# Mutating an antibody against a DjlA N-terminal domain protein

The target was a bacterial co-chaperone DjlA N-terminal domain-containing protein.

Target sequence: MAFKLTLEEALKEALQDDHKVSKYEAKVIRELIMADGKVSEQEKAFLEKALHSNHFDDEAFELLSGVLLRSHLKD

Starting antibody Fv, numbered sequentially along each chain: VH: EVQLVQSGAEVKKPGASVKVSCKASGYSITFSYLYWVRQAPGQGLEWIGEILTVLGKTNFNEKFKSRATLTVDTSTSTAYLELSSLRSEDTAVYYCARSHGLSYWGQGTLVTVSS VL: DIQMTQSPSSLSASVGDRVTITCKASQNIDNYLAWFQQKPGKAPKGLIYSASNLESGVPSRFSGSGSGTDFTLTISSLQPEDFATYYCQQSGSLSWTFGQGTKVEIK

The predicted pose of the binder on its target:
Amino acid sequence: MAFKLTLEEALKEALQDDHKVSKYEAKVIRELIMADGKVSEQEKAFLEKALHSNHFDDEAFELLSGVLLRSHLKD
Amino acid sequence: EVQLVQSGAEVKKPGASVKVSCKASGYSITFSYLYWVRQAPGQGLEWIGEILTVLGKTNFNEKFKSRATLTVDTSTSTAYLELSSLRSEDTAVYYCARSHGLSYWGQGTLVTVSS
Amino acid sequence: DIQMTQSPSSLSASVGDRVTITCKASQNIDNYLAWFQQKPGKAPKGLIYSASNLESGVPSRFSGSGSGTDFTLTISSLQPEDFATYYCQQSGSLSWTFGQGTKVEIK
């Protein structure tokens, strides 16, 4: 789906230089996920895979894993 | 600076359980993937499993899935590995590690299982 | 599970030598490959992440290359402090696996 393709491209772009997601790139990814105020199951799975397999600075990891925490509490 | 400090060495009998602690400092343990690895004497590294702290979600090496439990107490910034039904083959150094950004490892905990 | 096979299992080399260690995955792991160094009695230390990126503080004589299934760690000019065992590790699946290790001995 088009939204999912945009997330994968945003992550790929964030990893382009040093293969590490900065807090600024994490903010972009969060905005794409939160665009409609909900986190889909596809978006939760995407985030879990991304956090599992890639490198983040500490603020970026905190920001994106926080999206998972908030979506879990609403469920 | 990020540190992972593990509990001290343990000596156990076969059939017992052991609970190894891993205290995190220098970052919020809530926002981490923590994983556990062991190394038997003279052997290589063996992945046991992992926990995503924000969800409490775990994944395990199938070899350990029935005997291993991973937990995190965010109020004390401490992760735990519990391994039950110990056998002599479980004698190893057990490590905790953080998987995002710079790789940080605990100092290891020797668990000896002997009759 | 994805199996990681390292070659060689051990090697002996002189200070100043170029050392090459290989790691082969049983299936495609893209660039989700890390290299670790472990000295006797110590915890492993990260060297390389995402196949080719140096961890902070790692000397530039270490380099990594490869993608897919075939990966290489190179030490361009071996130093006395590089005596250690080296492990590759894949994170391309939920069940991570390590190679069996390569012991580097200094002559």

All structures and binding effects described here come from computation rather than experiment.

## Trial 1

Heavy-chain Phe31Val and Leu52Arg, together with light-chain Glu55Leu, reduced predicted binding relative to the starting design, which remained the parent.

Heavy-chain Phe31, in CDR-H1, had rested against target Glu62, while heavy-chain Leu52, in CDR-H2, had grazed target Glu48, Phe61 and Leu68. Light-chain Glu55, in CDR-L2, had only brushed target His55. The mutant could not be placed reliably on the target, so its contacts were unknown. Losing an aromatic ring or putting a charge near hydrophobic residues could each be costly, but neither could be singled out.

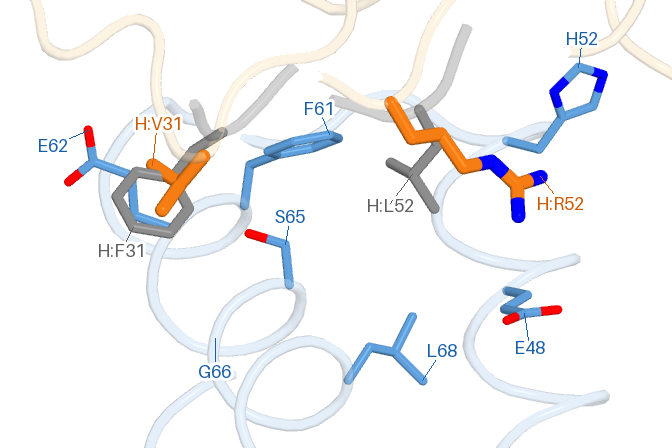
Heavy-chain Phe31Val and Leu52Arg, with old side chains in gray, new ones in orange and target residues, including Glu48, Phe61, Glu62 and Leu68, in blue. Throughout, dashed lines are the polar contacts of just the one model drawn; the description keeps to bonds found in a majority of the models.

## Trial 2

Heavy-chain Phe31Tyr left predicted binding essentially unchanged and was not kept.

Tyrosine lay against target Glu62 just as phenylalanine had, and its hydroxyl found no hydrogen-bond partner on the target. Elsewhere, heavy-chain His100 gained a hydrogen bond to target Asp58, and light-chain Tyr32 reached target Asn54. The two aromatic rings appeared interchangeable in this setting.

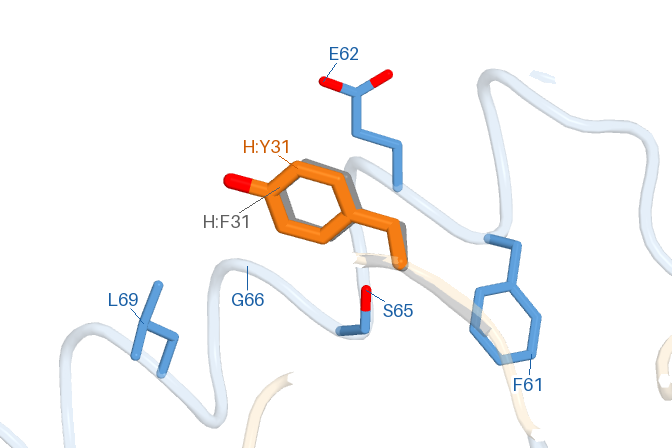
Heavy-chain Phe31Tyr beside target Phe61, Glu62, Ser65 and Leu69.

## Trial 3

With light-chain Tyr49Gln and Asn53Tyr, the modelled interaction stayed about as strong, and the parent was retained.

Light-chain Tyr49, a framework residue, had hydrogen-bonded to the backbone of target Asp18 and leaned on target His19 and His55. Glutamine kept only His55, now with a hydrogen bond. In CDR-L2, the new Tyr53 touched target His19, as asparagine had. Heavy-chain Leu52 also settled against target Phe61, so gains and losses may have balanced.

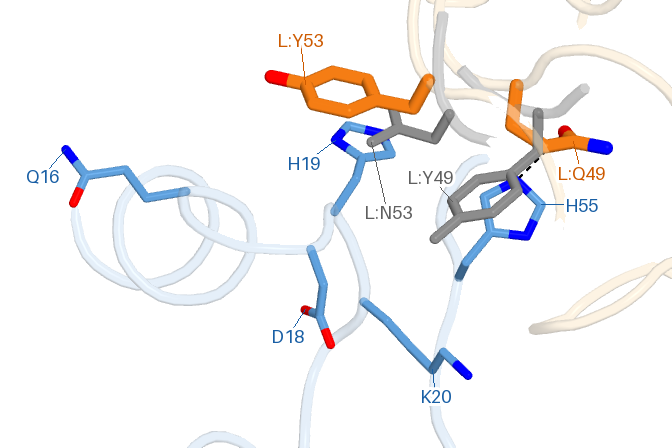
Light-chain Tyr49Gln and Asn53Tyr near target Asp18, His19 and His55.

## Trial 4

Light-chain Asn31Leu made no appreciable difference to predicted binding and was dropped.

This CDR-L1 position went from skimming target His19 to lying against it. Leucine can cover the face of a histidine ring, but extra nonpolar contact with this loop residue seemed to be worth little.

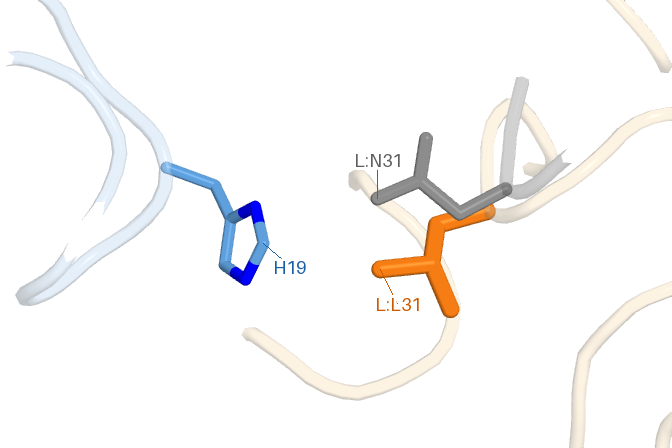
Light-chain Asn31Leu next to target His19.

## Trial 5

Light-chain Tyr49Asn was expected neither to help nor to hurt, so the parent stood.

The shorter asparagine still touched target His55 but gave up target His19 and the hydrogen bond to the Asp18 backbone. Light-chain Tyr32 picked up contact with target Asn54. Together with trial 3, this suggested that tyrosine's reach to the target's Asp18–His19 loop was dispensable in the starting design.

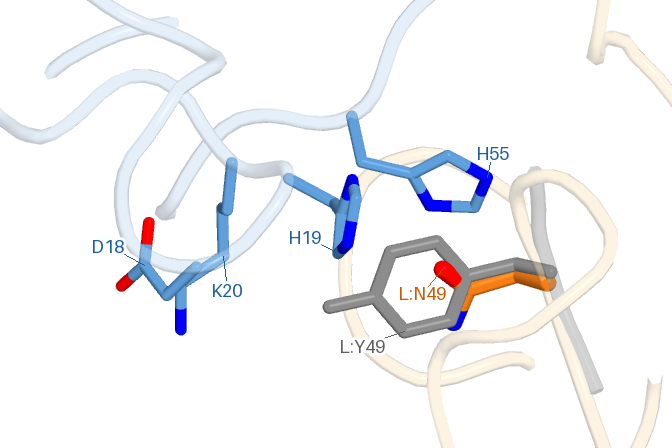
Light-chain Tyr49Asn with target Asp18, His19 and His55.

## Trial 6

Heavy-chain Ser32Tyr and Gly101Ser, combined with light-chain Leu94Val, left predicted binding about level. None was carried forward.

In CDR-H1, Ser32 had hardly reached target Phe61. Tyrosine lay against target Phe61 and Glu62 and hydrogen-bonded to both Glu62 and the Asp58 backbone. Neighbouring heavy-chain Phe31 gained contact with target Ser65 and Gly66, while heavy-chain Val54 lost Ser65.

In CDR-H3, Ser101 lacked the backbone hydrogen bond that glycine had made to target His55. In CDR-L3, Val94 exchanged leucine's packing against target His52 for a backbone hydrogen bond. A richer set of contacts thus brought no net gain, although one mutation may have masked another's benefit.

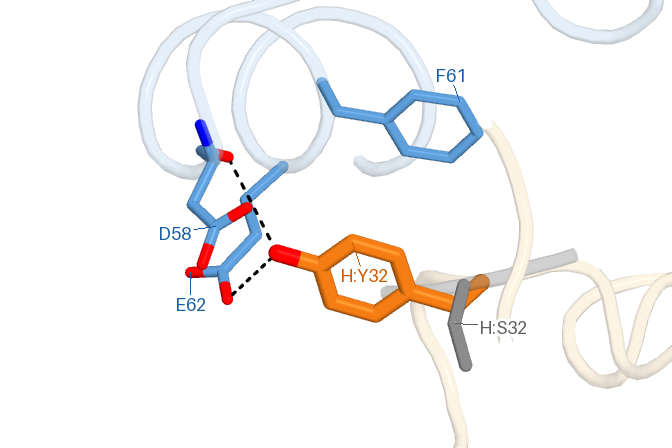
Heavy-chain Ser32Tyr beside target Asp58, Phe61 and Glu62.

## Trial 7

Heavy-chain Phe31Tyr and Ser99Leu, along with light-chain Asn53Ser, improved predicted binding. This design became the parent.

Heavy-chain Tyr31 kept the contact with target Glu62. In CDR-H3, Ser99 had only grazed target His55, whereas Leu99 hydrogen-bonded to it through its backbone. Heavy-chain Gly101 lost its own bond to His55, and heavy-chain His100 formed a backbone-to-backbone hydrogen bond with target Phe56. Light-chain Ser53 replaced asparagine's simple contact with target His19 by a hydrogen bond.

Because Phe31Tyr alone had been neutral, the other mutations or the combination probably mattered. Leucine may have acted by reshaping CDR-H3, since the new bonds there came from the main chain.

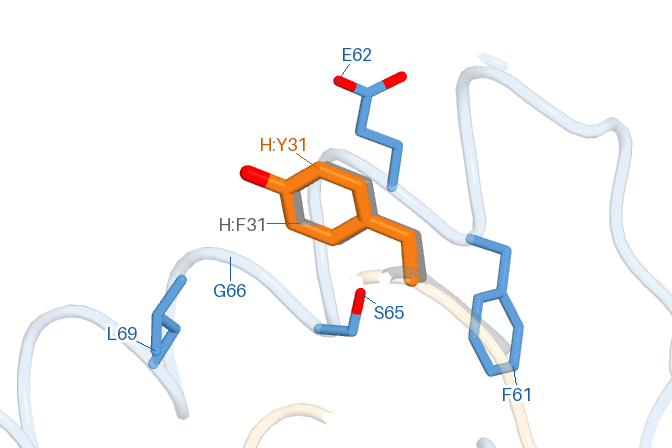
Heavy-chain Phe31Tyr among target Glu62, Ser65, Gly66 and Leu69.

## Trial 8

When heavy-chain Tyr31Leu was paired with light-chain Leu94Arg, the modelled interaction got weaker. Both were discarded.

Each new side chain kept its predecessor's partner: target Glu62 for heavy-chain Leu31, and target His52 for light-chain Arg94. Heavy-chain Val54 lost target Ser65, while heavy-chain Tyr33 and Lys57 made new contacts with target Glu48. Leucine's smaller surface or arginine's charge beside a histidine might have been responsible, but this trial could not separate them.

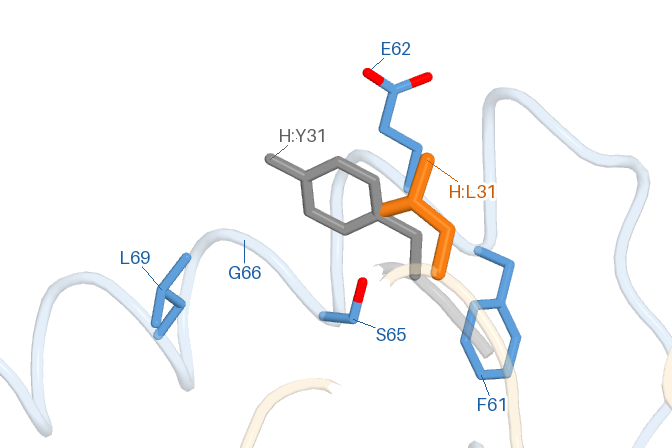
Heavy-chain Tyr31Leu near target Phe61, Glu62, Ser65 and Leu69.

## Trial 9

Heavy-chain Ser28Asn and Leu55Ile were predicted to boost binding, and both entered the new parent.

Position 28, in CDR-H1, had no lasting contact with the target before or after. In CDR-H2, Ile55 touched target Glu48, Leu68 and His72, exactly the residues that leucine had. Heavy-chain Tyr35 gained a hydrogen bond to the backbone of target His52. Isoleucine's branching close to the backbone may have fitted these helical residues better, but the contacts did not show which mutation helped.

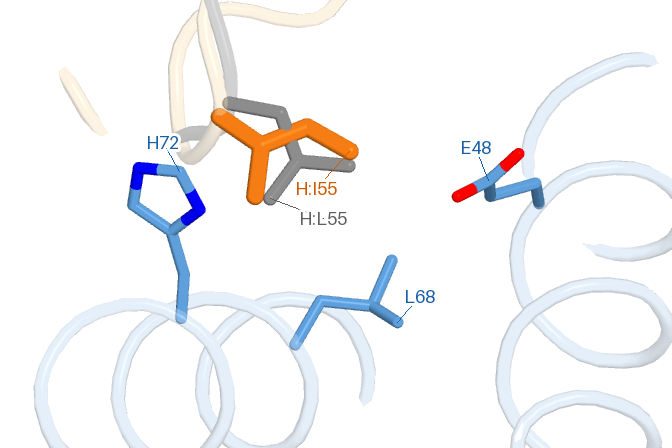
Heavy-chain Leu55Ile against target Glu48, Leu68 and His72.

## Trial 10

Light-chain Tyr49Leu and Leu94Asn were expected to hurt binding, and the parent was kept.

Light-chain Leu49 held on to target His55 but lost Asp18 and His19, and light-chain Asn94 largely withdrew from target His52. Heavy-chain Tyr35 and light-chain Trp96 also lost their hydrogen bonds to His52. The hydrogen bond to target His19 passed from light-chain Ser53 to Asn31.

Similar losses at light-chain position 49 had been tolerated earlier, making the disruption around target His52 the likelier cause. That remained an inference, since both the substitution and the parent differed.

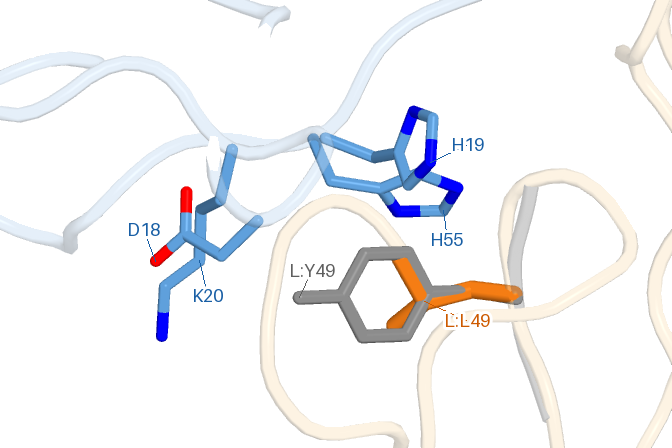
Light-chain Tyr49Leu with target Asp18, His19 and His55.

## Trial 11

With heavy-chain Tyr35His, the modelled interaction got stronger, and the mutant became the parent.

Tyr35, in CDR-H1, had hydrogen-bonded to the backbone of target His52, whereas histidine made no persistent target contact. Light-chain Leu94 instead gained a backbone hydrogen bond to His52. This exchange did not clearly explain the gain, though the smaller ring may have let His52 sit more comfortably between the antibody chains. A residue could evidently improve the prediction without touching the target.

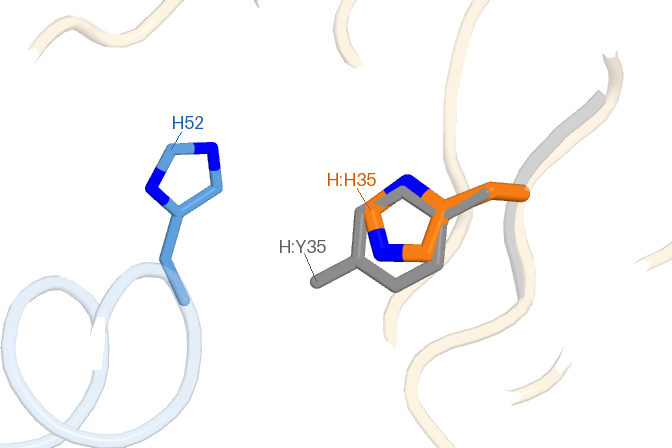
Heavy-chain Tyr35His near target His52.

## Trial 12

Heavy-chain Val54Ser and His100Val, plus light-chain Ser91Thr, were predicted to diminish binding sharply. All were rejected.

In CDR-H2, Val54 had nestled against target Ser65 and Leu69, which the small, polar serine scarcely reached. In CDR-H3, His100 had lain against target Phe61 and bonded to the Phe56 backbone. Valine did neither and touched target Asn54 and His55 instead. Light-chain Thr91, in CDR-L3, preserved the backbone hydrogen bond to target Ser53.

Heavy-chain Ile55 also lost target Glu48 and Leu68. Heavy-chain Tyr31 left target Leu69, which it touched in this parent, and gained an Asp58 contact and a hydrogen bond to Glu62. Poorer coverage of the target's hydrophobic helix face was a plausible cause, though no mutation was isolated.

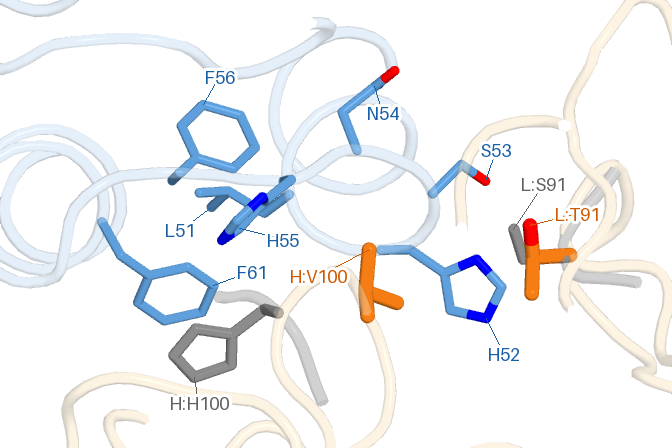
Heavy-chain His100Val and light-chain Ser91Thr around target Ser53, Asn54, His55, Phe56 and Phe61.

## Trial 13

After heavy-chain Tyr33Ile, predicted binding was roughly unchanged, and tyrosine was retained.

This CDR-H1 tyrosine had contacted target Leu51, His52 and Phe61, and isoleucine kept the hydrophobic pair, Leu51 and Phe61. The backbone hydrogen bond to target His52 moved from light-chain Leu94 to Ser93, and light-chain Tyr32 and Ser91 added bonds to target Asn54 and Ser53, respectively. Nonpolar bulk appeared sufficient here, perhaps aided by those adjustments.

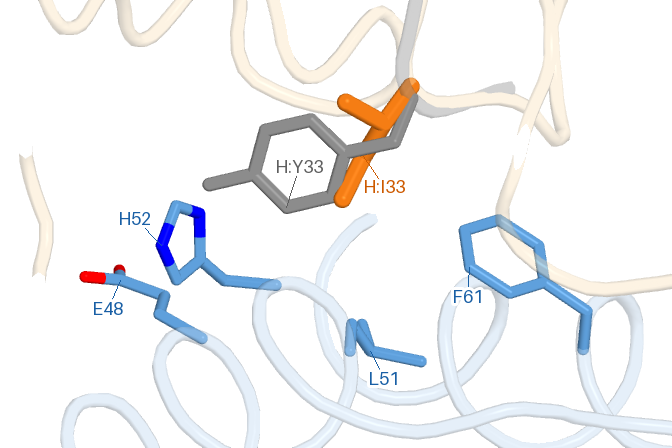
Heavy-chain Tyr33Ile beside target Leu51, His52 and Phe61.

## Trial 14

Heavy-chain Tyr31Leu, this time alone, greatly reduced predicted binding and was not adopted.

Tyrosine had spanned target Glu62 and Leu69, but leucine reached only Glu62. Heavy-chain Tyr33 lost target Phe61, and heavy-chain Ile55 lost target Glu48 and Leu68. New Glu48 contacts from heavy-chain Tyr33 and Lys57, also seen in trial 8, did not compensate.

A broad aromatic ring at heavy-chain position 31 probably helped seat the antibody along this helix. That reading fitted the equivalence of phenylalanine and tyrosine, as well as the weaker predictions for the combinations containing valine or leucine.

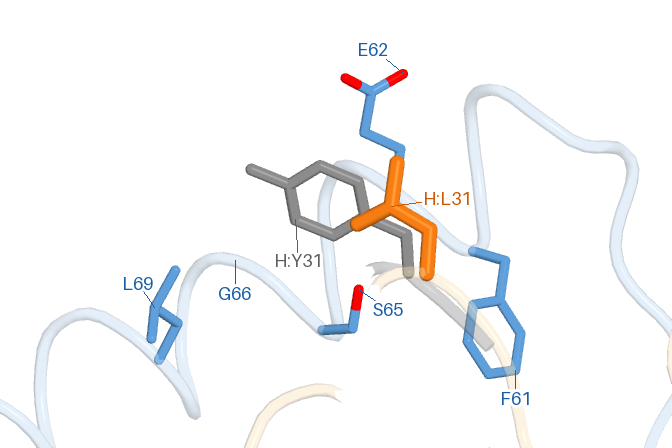
Heavy-chain Tyr31Leu alongside target Glu62, Ser65 and Leu69.

## Trial 15

Heavy-chain Gly101Pro made the modelled interaction much weaker, leaving the parent in place.

Glycine had lightly touched target His55 and Phe56, while proline pressed against both and against target Lys20. Farther away, heavy-chain Tyr31 lost target Leu69, and heavy-chain Ile55 slid from target Glu48 and Leu68 to Leu69. Proline's rigid ring may have distorted CDR-H3 or pushed the antibody out of position. Serine, tolerated within the combination in trial 6, would have constrained the backbone less.

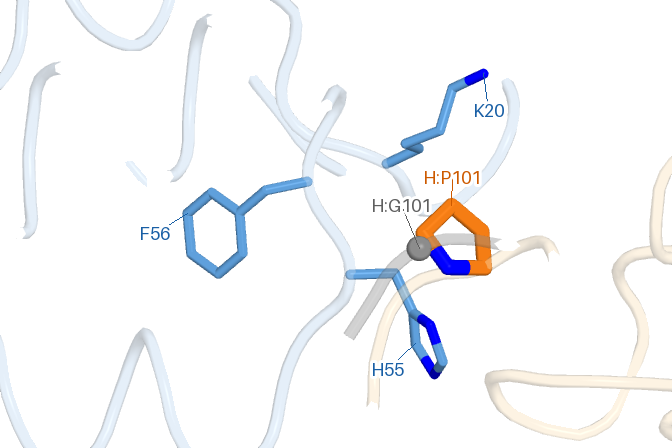
Heavy-chain Gly101Pro next to target Lys20, His55 and Phe56.

## The final design

The best design came from trial 11. It carried heavy-chain Ser28Asn, Phe31Tyr, Tyr35His, Leu55Ile and Ser99Leu, with light-chain Asn53Ser. Its predicted binding was far better than that of the starting design, although confidence in the modelled interface was only moderate.

Final sequence: VH: EVQLVQSGAEVKKPGASVKVSCKASGYNITYSYLHWVRQAPGQGLEWIGEILTVIGKTNFNEKFKSRATLTVDTSTSTAYLELSSLRSEDTAVYYCARLHGLSYWGQGTLVTVSS VL: DIQMTQSPSSLSASVGDRVTITCKASQNIDNYLAWFQQKPGKAPKGLIYSASSLESGVPSRFSGSGSGTDFTLTISSLQPEDFATYYCQQSGSLSWTFGQGTKVEIK

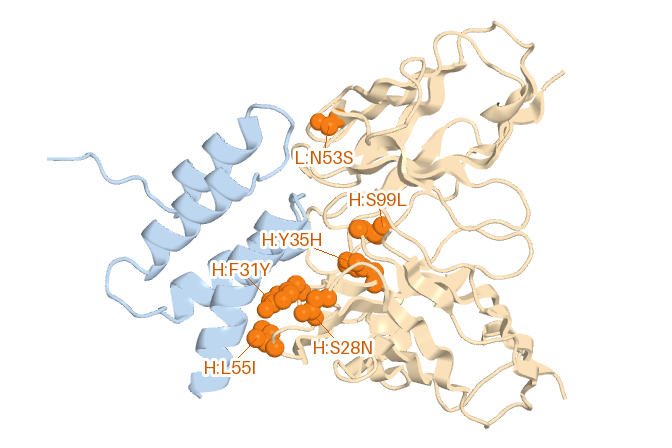
The final complex, with the target in pale blue, the antibody in pale orange and side chains that differ from the start as orange spheres.

## What the predictions favored against this target

The predictions favored covering the target's helix face at Phe61, Glu62, Ser65, Leu68 and Leu69. This called for an aromatic residue at heavy-chain position 31, with hydrophobic side chains at heavy-chain 33, 54 and 55. Every large drop coincided with heavy-chain Ile55 losing target Glu48 and Leu68, and position 31 losing Leu69. Heavy-chain Lys57 and Arg98 formed salt bridges with target Glu48 and Asp58, respectively, though neither was tested by mutation.

Target His52 was held by heavy-chain Tyr33 and Glu50 and light-chain Leu94 and Trp96, with histidine preferred to tyrosine at nearby heavy-chain position 35. The target's His55–Phe56 loop was met by the backbone of heavy-chain Leu99 and His100. Around target His19, the light chain accepted varied side chains, with a hydrogen-bonding Ser53 in the final design.

The clearest mutations to avoid were leucine at heavy-chain position 31 and proline at heavy-chain 101. Arginine or asparagine at light-chain 94, arginine at heavy-chain 52, serine at heavy-chain 54 and valine at heavy-chain 31 or 100 were also suspect, but only from combinations. Overall, the predictions favored keeping the helix face covered and target His52 well seated over adding contacts at their expense.